User: The target is a glutaredoxin domain-containing protein: MKKVTVYSQPDCPPCTVVKAFLQEYKVEYEEKDIKKDKRARDELINKYQSYSTPTVVIGEEIVTGFDLEKLRKLLNL

The starting nanobody, numbered sequentially, is: EVQLVESGGRLVRTGGSLRLSCAASGYTSSNYFDGWFRQAPGKEREVVAAITSSESFTWYADSVKGRFTISRDNAKNTVYLQMNSLKPEDTAVYYCARWQRETIPGRKTMILYYWGQGTQVTVSS

The two are predicted to dock like this:
Amino acid sequence: MKKVTVYSQPDCPPCTVVKAFLQEYKVEYEEKDIKKDKRARDELINKYQSYSTPTVVIGEEIVTGFDLEKLRKLLNL
Amino acid sequence: EVQLVESGGRLVRTGGSLRLSCAASGYTSSNYFDGWFRQAPGKEREVVAAITSSESFTWYADSVKGRFTISRDNAKNTVYLQMNSLKPEDTAVYYCARWQRETIPGRKTMILYYWGQGTQVTVSS
């Protein structure tokens, strides 16, 4: 089972959709709020070179922005 | 700047139907998404449905599948939520939102998003 991490922030419509999608398929994930957690924000920018939420990390794969079809494929759903 | 204005919320009886509209104005890119969200008193805002600008993809929360339909009229730049078989638990303020990907110089990708003001839907038993 691959580790799934969602980088999110408050009042983010696509973040809400991604989390609902993962919950619907019962995919366990860790949520990191980049507004509340500066380490999460630095990690998003420096490690994953992403400036947007949602960003979903699935093992070594990264889905930046909002792409439910790519998420479905990477998670075999 | 995009502005979103919801309309159509009202009181309806259990089992009834209602259509919400979200009129968008202002500039957007050619590739964007719209969604309907709702917030009942004392609860967090939840997603109801989402749609791509091309209508090639739709998504619905399990709680509304088979009862609600999201659609759009691109000529009017308007997004709709057709709600059928309404239940008291559908009572909430319904919000539309639009989001889009933008490439900003010096950065790879940004998500810009906008919320409407909300429209109240009340379903009586």

All structures and binding outcomes here are computed, not measured.

Does the nanobody mutation pair I111->V + Y113->V leave the target bound more firmly than the starting design, our first reference?

Expert: No, it is predicted to bind far less firmly. In CDR3, Y113 lies against target D11, C12 and P13, whereas V113 finds no lasting contact. Residue 111 moves from target S52 and G65 to F66, and the nanobody shifts, pulling its F37 off target T16 and V17. Losing the aromatic ring may be responsible, but this design does not separate the two mutations.

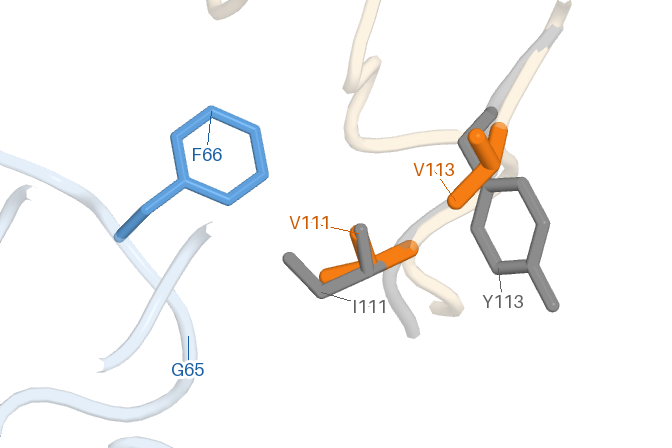
I111->V + Y113->V near target G65 and F66, with the old binder laid onto the new pose, old side chains gray, new ones orange and target residues blue. Dashes in these pictures mark polar contacts in a single prediction; the text counts only contacts that most of the models share.

User: Characterise the binding outcome of T109->S + M110->Y.

Expert: Predicted binding is essentially unchanged. Both original CDR3 residues only graze target Y51 and S52. S109 does likewise and Y110 just brushes S52, so the added ring finds little to grip. The start remains the reference.

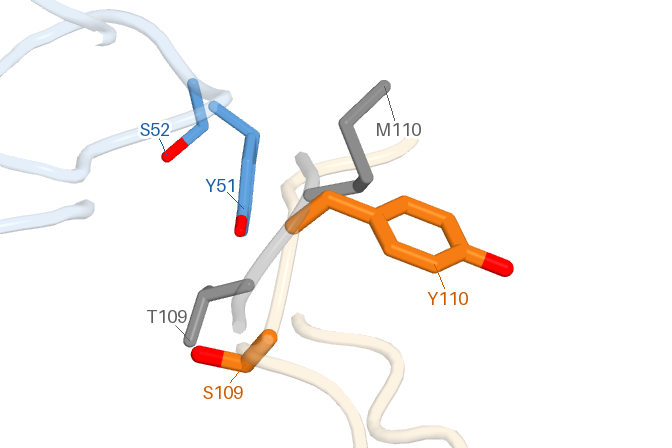
T109->S + M110->Y beside target Y51 and S52.

User: Would the Y113->F design bind less well than the reference?

Expert: No, it is expected to bind better, and it becomes the reference. The ring keeps target C12 and P13, gives up D11 and adds Q9 and P14. Without its hydroxyl, it probably settles more comfortably against this proline-rich patch.

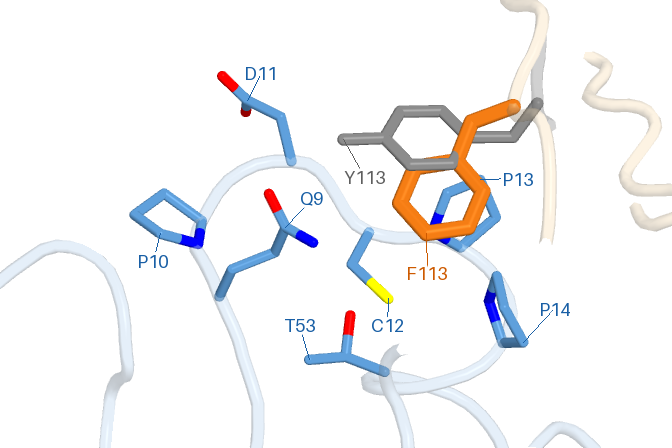
Y113->F among target Q9, D11, C12, P13 and P14.

User: Claim: adding I111->D makes a better binder. Agree or disagree?

Expert: Agree, it binds better in the model. Isoleucine rests against target S52 and G65, while aspartate keeps S52 and hydrogen-bonds to the T53 backbone. Binder R101 also gains hydrogen bonds to target S52 and the T64 backbone, suggesting that these loops suit polar partners. The reference now carries I111->D + Y113->F.

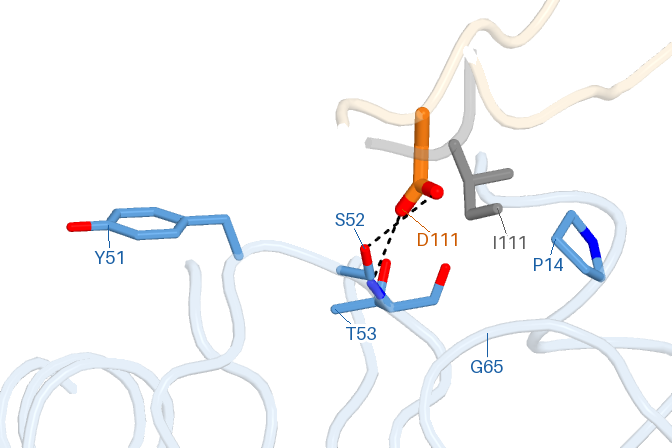
I111->D beside target S52, T53 and G65.

User: Assess whether W99->Y + D111->H damages binding.

Expert: It does; predicted binding suffers severely. In the reference, CDR3's W99 covers target P13, P14, V17 and F66, and D111 bonds to the target's T53 backbone. The mutant cannot be placed reliably, so its contacts cannot explain the loss. Neither mutation is kept.

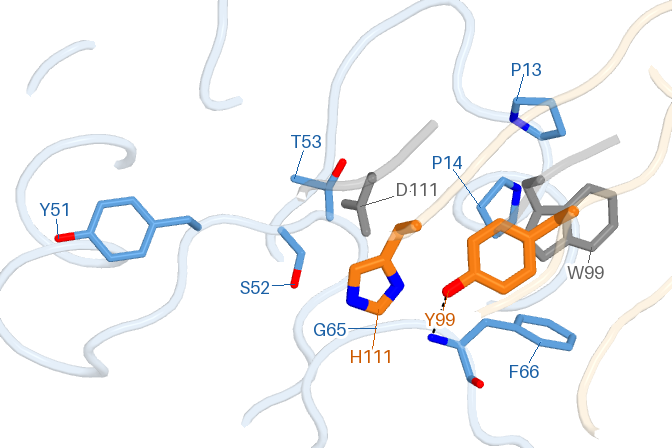
W99->Y + D111->H with target P13, P14, S52, T53 and F66.

User: I'm curious whether F33->T holds the target more firmly.

Expert: No, about as firmly, according to the prediction. Phenylalanine and threonine at this CDR1 position both touch target F66, so a large ring seems unnecessary here. The reference keeps F33.

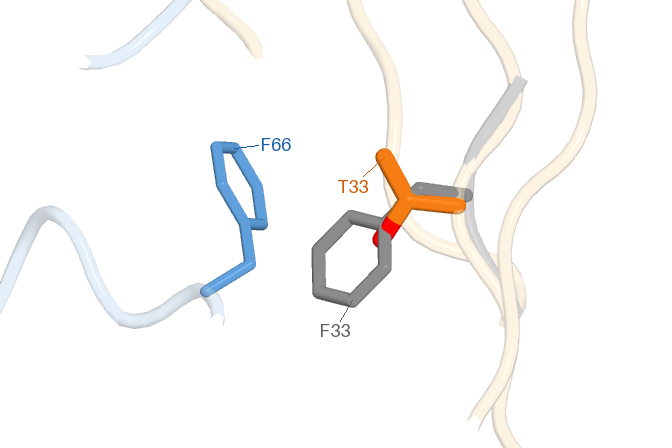
F33->T next to target F66.

User: How would you characterise binding after R101->L?

Expert: It is greatly impaired in the model. CDR3's R101 hydrogen-bonds to target S52 and the T64 backbone and leans on G65. Leucine's side chain cannot make those bonds and only skims S52. Binder F33 and A50 gain contacts, but F37 and W59 lose target V17. The position appears to need a polar tip, and R101 stays.

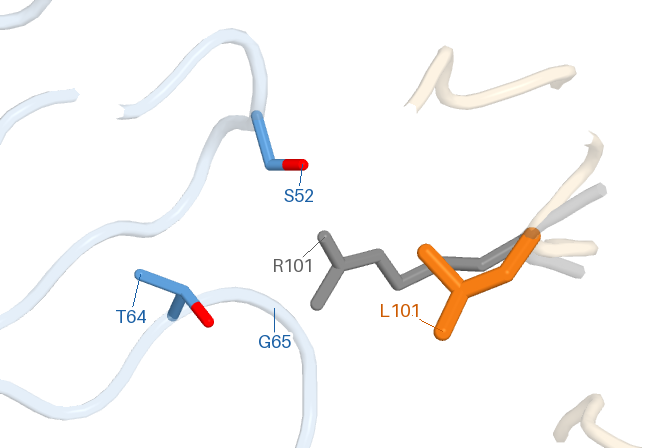
R101->L near target S52, T64 and G65.

User: Would going back with F113->Y bind less well than the reference?

Expert: Yes, it is predicted to bind less well, so F113 stays. Tyrosine retains target C12, P13 and P14 and adds hydrogen bonds to T53, while binder W115 loses its packing against target D11. The new bonds may not repay the cost of stripping water from the hydroxyl.

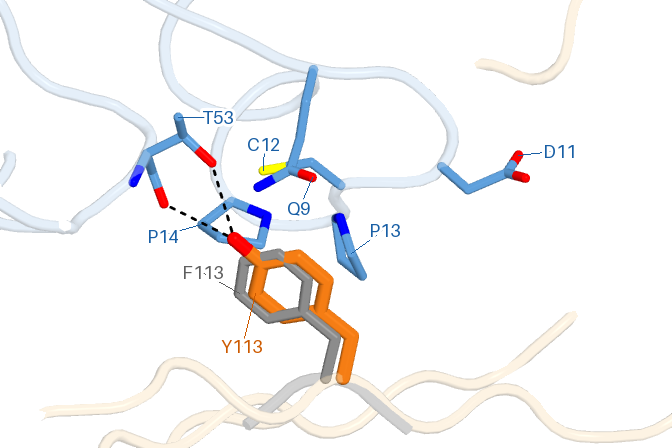
F113->Y with target D11, C12, P13, P14 and T53.

User: Claim: A97->D improves on the reference. Agree or disagree?

Expert: Disagree; its modelled binding is far worse. Alanine at the base of CDR3 sits against target P13, which aspartate hardly touches. The nanobody shifts, and its F37 and W59 both lose target V17. A larger, charged group probably fits poorly beside the nonpolar proline, so A97 is retained.

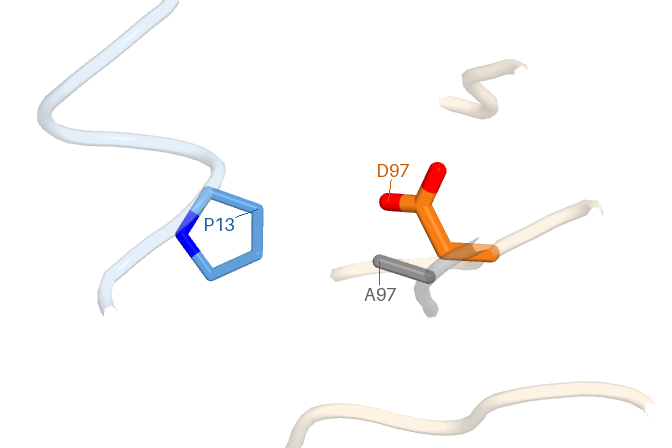
A97->D next to target P13.

User: Assess whether F113->T harms binding.

Expert: It does; computed binding falls sharply. Phenylalanine spans target C12, P13 and P14, but threonine holds no steady contact. The pose shifts, with binder F37 leaving target T16 and V17. Threonine seems too short to replace the ring, and the reference stands.

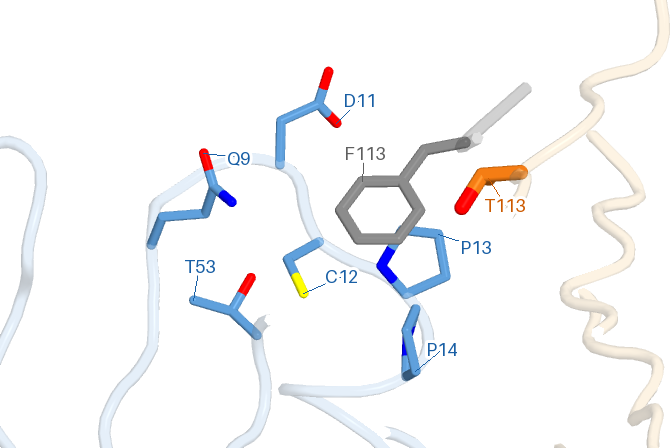
F113->T with target C12, P13 and P14.

User: Does F113->D leave the target more firmly bound?

Expert: No, far less firmly in the prediction, and it is not kept. Aspartate loses the ring's contacts with target C12, P13 and P14 and makes no stable replacements. The nanobody moves, and its framework residues F37 and V47 lose target V17. As with threonine, a small polar group appears unable to cover this patch.

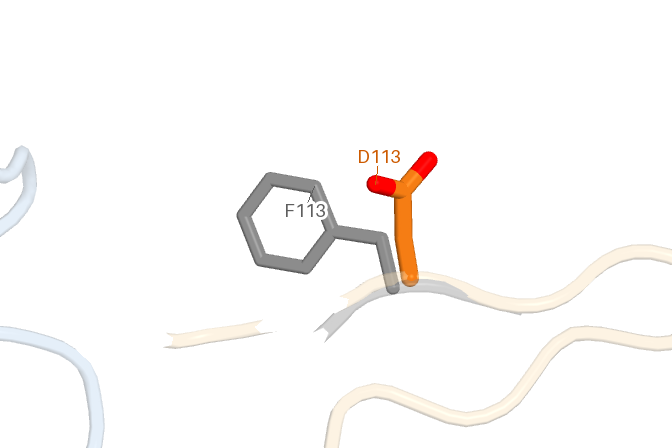
F113->D, with the old binder laid onto the new pose and no target residue close enough to draw.

User: Characterise the outcome of W99->Q.

Expert: Predicted binding is severely impaired. Of the tryptophan's target partners, P13, P14, V17 and F66, glutamine keeps only P14. It adds a hydrogen bond to the target's T53 backbone, and binder F33 picks up the prolines and valine, but neither apparently substitutes for the broad indole ring. W99 stays.

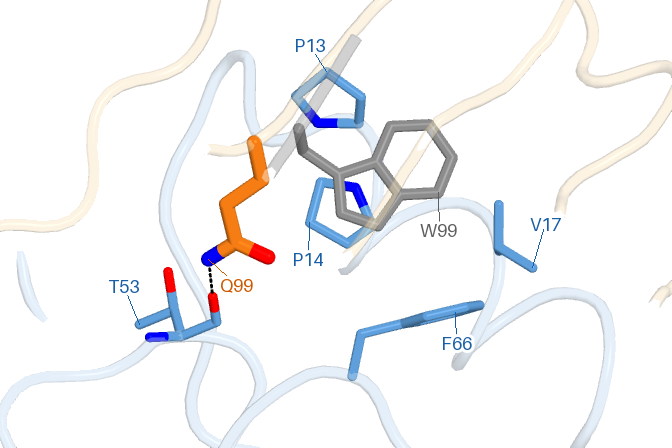
W99->Q among target P13, P14, V17, T53 and F66.

User: Would D111->H alone bind less well than the reference?

Expert: Yes, the model has it binding less well. Histidine bonds to the target's F66 backbone instead of T53, and binder R101 loses its bonds to target S52 and T64. Aspartate, which is retained, may help position that arginine as well as making its own contact.

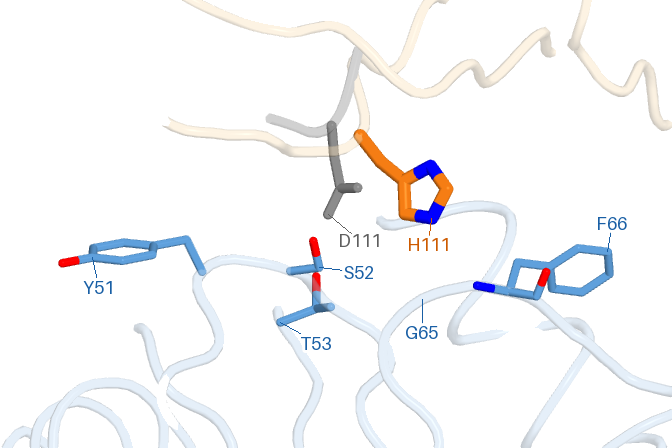
D111->H near target S52, T53 and F66.

User: Claim: R101->S + F113->M gives a better binder. Agree or disagree?

Expert: Disagree; it is expected to bind far worse, in a different pose. Serine loses the arginine's bonds to target S52 and T64 and only brushes F66. Methionine keeps target P13 but not C12 or P14. Either loss could matter, and neither mutation carries forward.

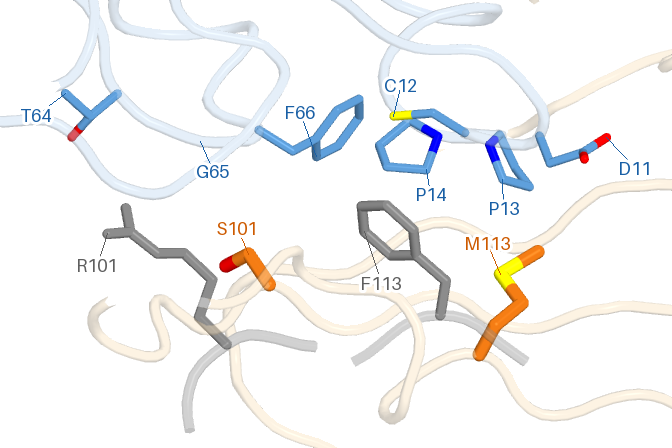
R101->S + F113->M with target C12, P13, P14, T64 and F66.

User: Assess whether W99->Y + D111->E weakens binding.

Expert: It does, greatly, in the prediction. The nanobody adopts another pose, in which Y99 touches target P14 and F66 but misses P13 and V17. E111 keeps the negative charge but reaches target G65 and F66 in place of S52 and T53. The smaller ring and longer acid may both contribute, and the reference is unchanged.

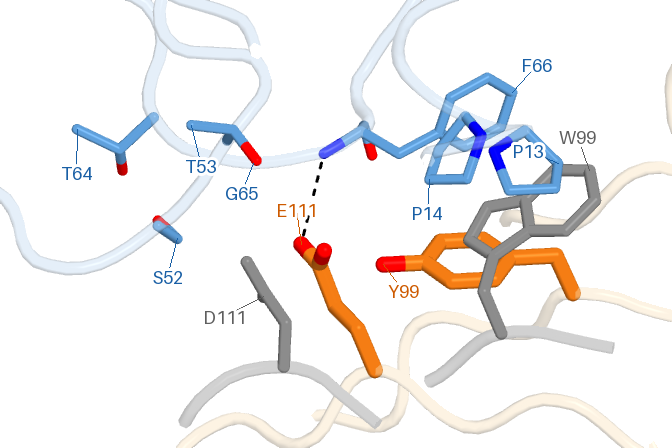
W99->Y + D111->E among target P13, P14, S52, T53, G65 and F66.

User: I'm curious whether F57->V + R101->Q binds more firmly than the reference.

Expert: Yes, it is predicted to bind more firmly and becomes the reference. Q101 hydrogen-bonds to the target backbone at T53 and F66, replacing the arginine's bonds to S52 and T64. In CDR2, F57 touches target L68, whereas V57 has no consistent partner. An amide can both donate and accept hydrogen bonds, which plausibly suits exposed backbone, but neither mutation is tested alone, so the gain belongs to the pair.

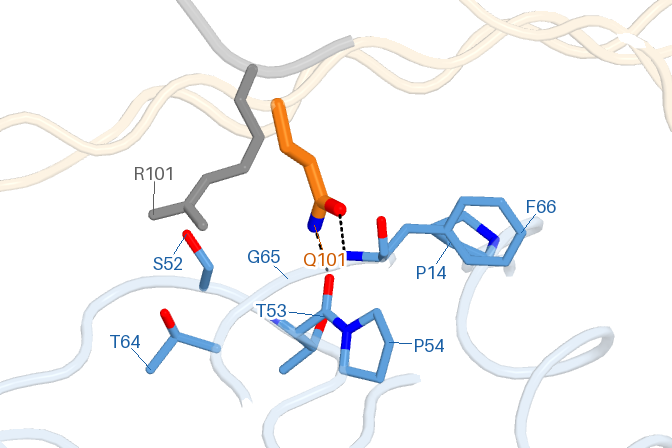
R101->Q near target S52, T53, T64 and F66.

User: What is the binding outcome of K108->M?

Expert: Modelled binding is about the same. Lysine and methionine at this CDR3 position both rest against target Y51, suggesting that the charge matters little. Binder W59 gains a contact with target L68 without clear benefit, and K108 stays.

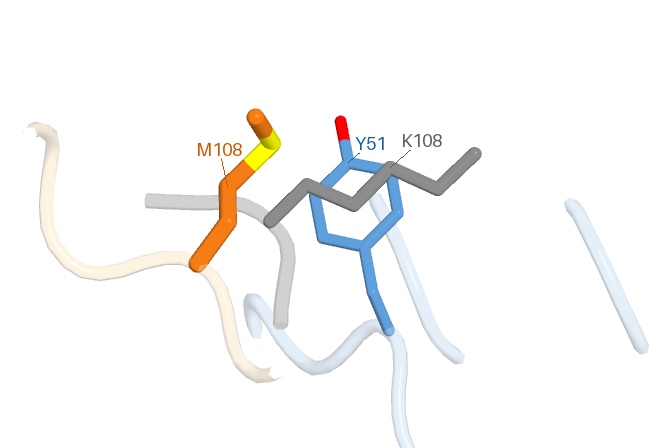
K108->M beside target Y51.

User: Which design is best overall?

Expert: The one carrying F57->V + R101->Q + I111->D + Y113->F, which has a confidently modelled interface and is predicted to bind far better than the start: EVQLVESGGRLVRTGGSLRLSCAASGYTSSNYFDGWFRQAPGKEREVVAAITSSESVTWYADSVKGRFTISRDNAKNTVYLQMNSLKPEDTAVYYCARWQQETIPGRKTMDLFYWGQGTQVTVSS

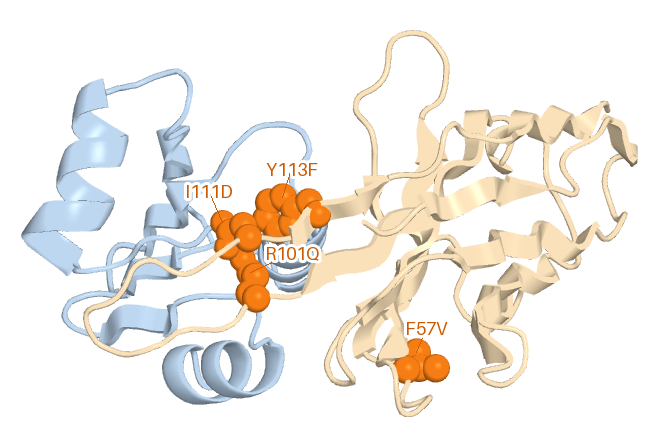
The final complex, with the target pale blue, the binder pale orange and side chains that differ from the start as orange spheres.

User: What does this target want from a binder?

Expert: The predictions favor nonpolar cover around target P13 and P14, supplied by tryptophan at binder position 99, phenylalanine at 113 and a small alanine at 97. Binder F37, V47 and W59 extend that cover around target V17. They are never mutated, but many of the poorest designs lose some of their contacts.

At the target loops around S52, T53 and F66, the predictions favor polar groups that reach the backbone: aspartate at binder 111 and glutamine at 101, the latter seen only alongside V57. Binder positions 33, 108, 109 and 110 tolerate the mutations tried.

They argue against small residues or an added hydroxyl at 113, a smaller side chain at 99, aspartate at 97, leucine at 101 and histidine at 111. Around the target's prolines, a new hydrogen bond does not appear to make up for lost packing.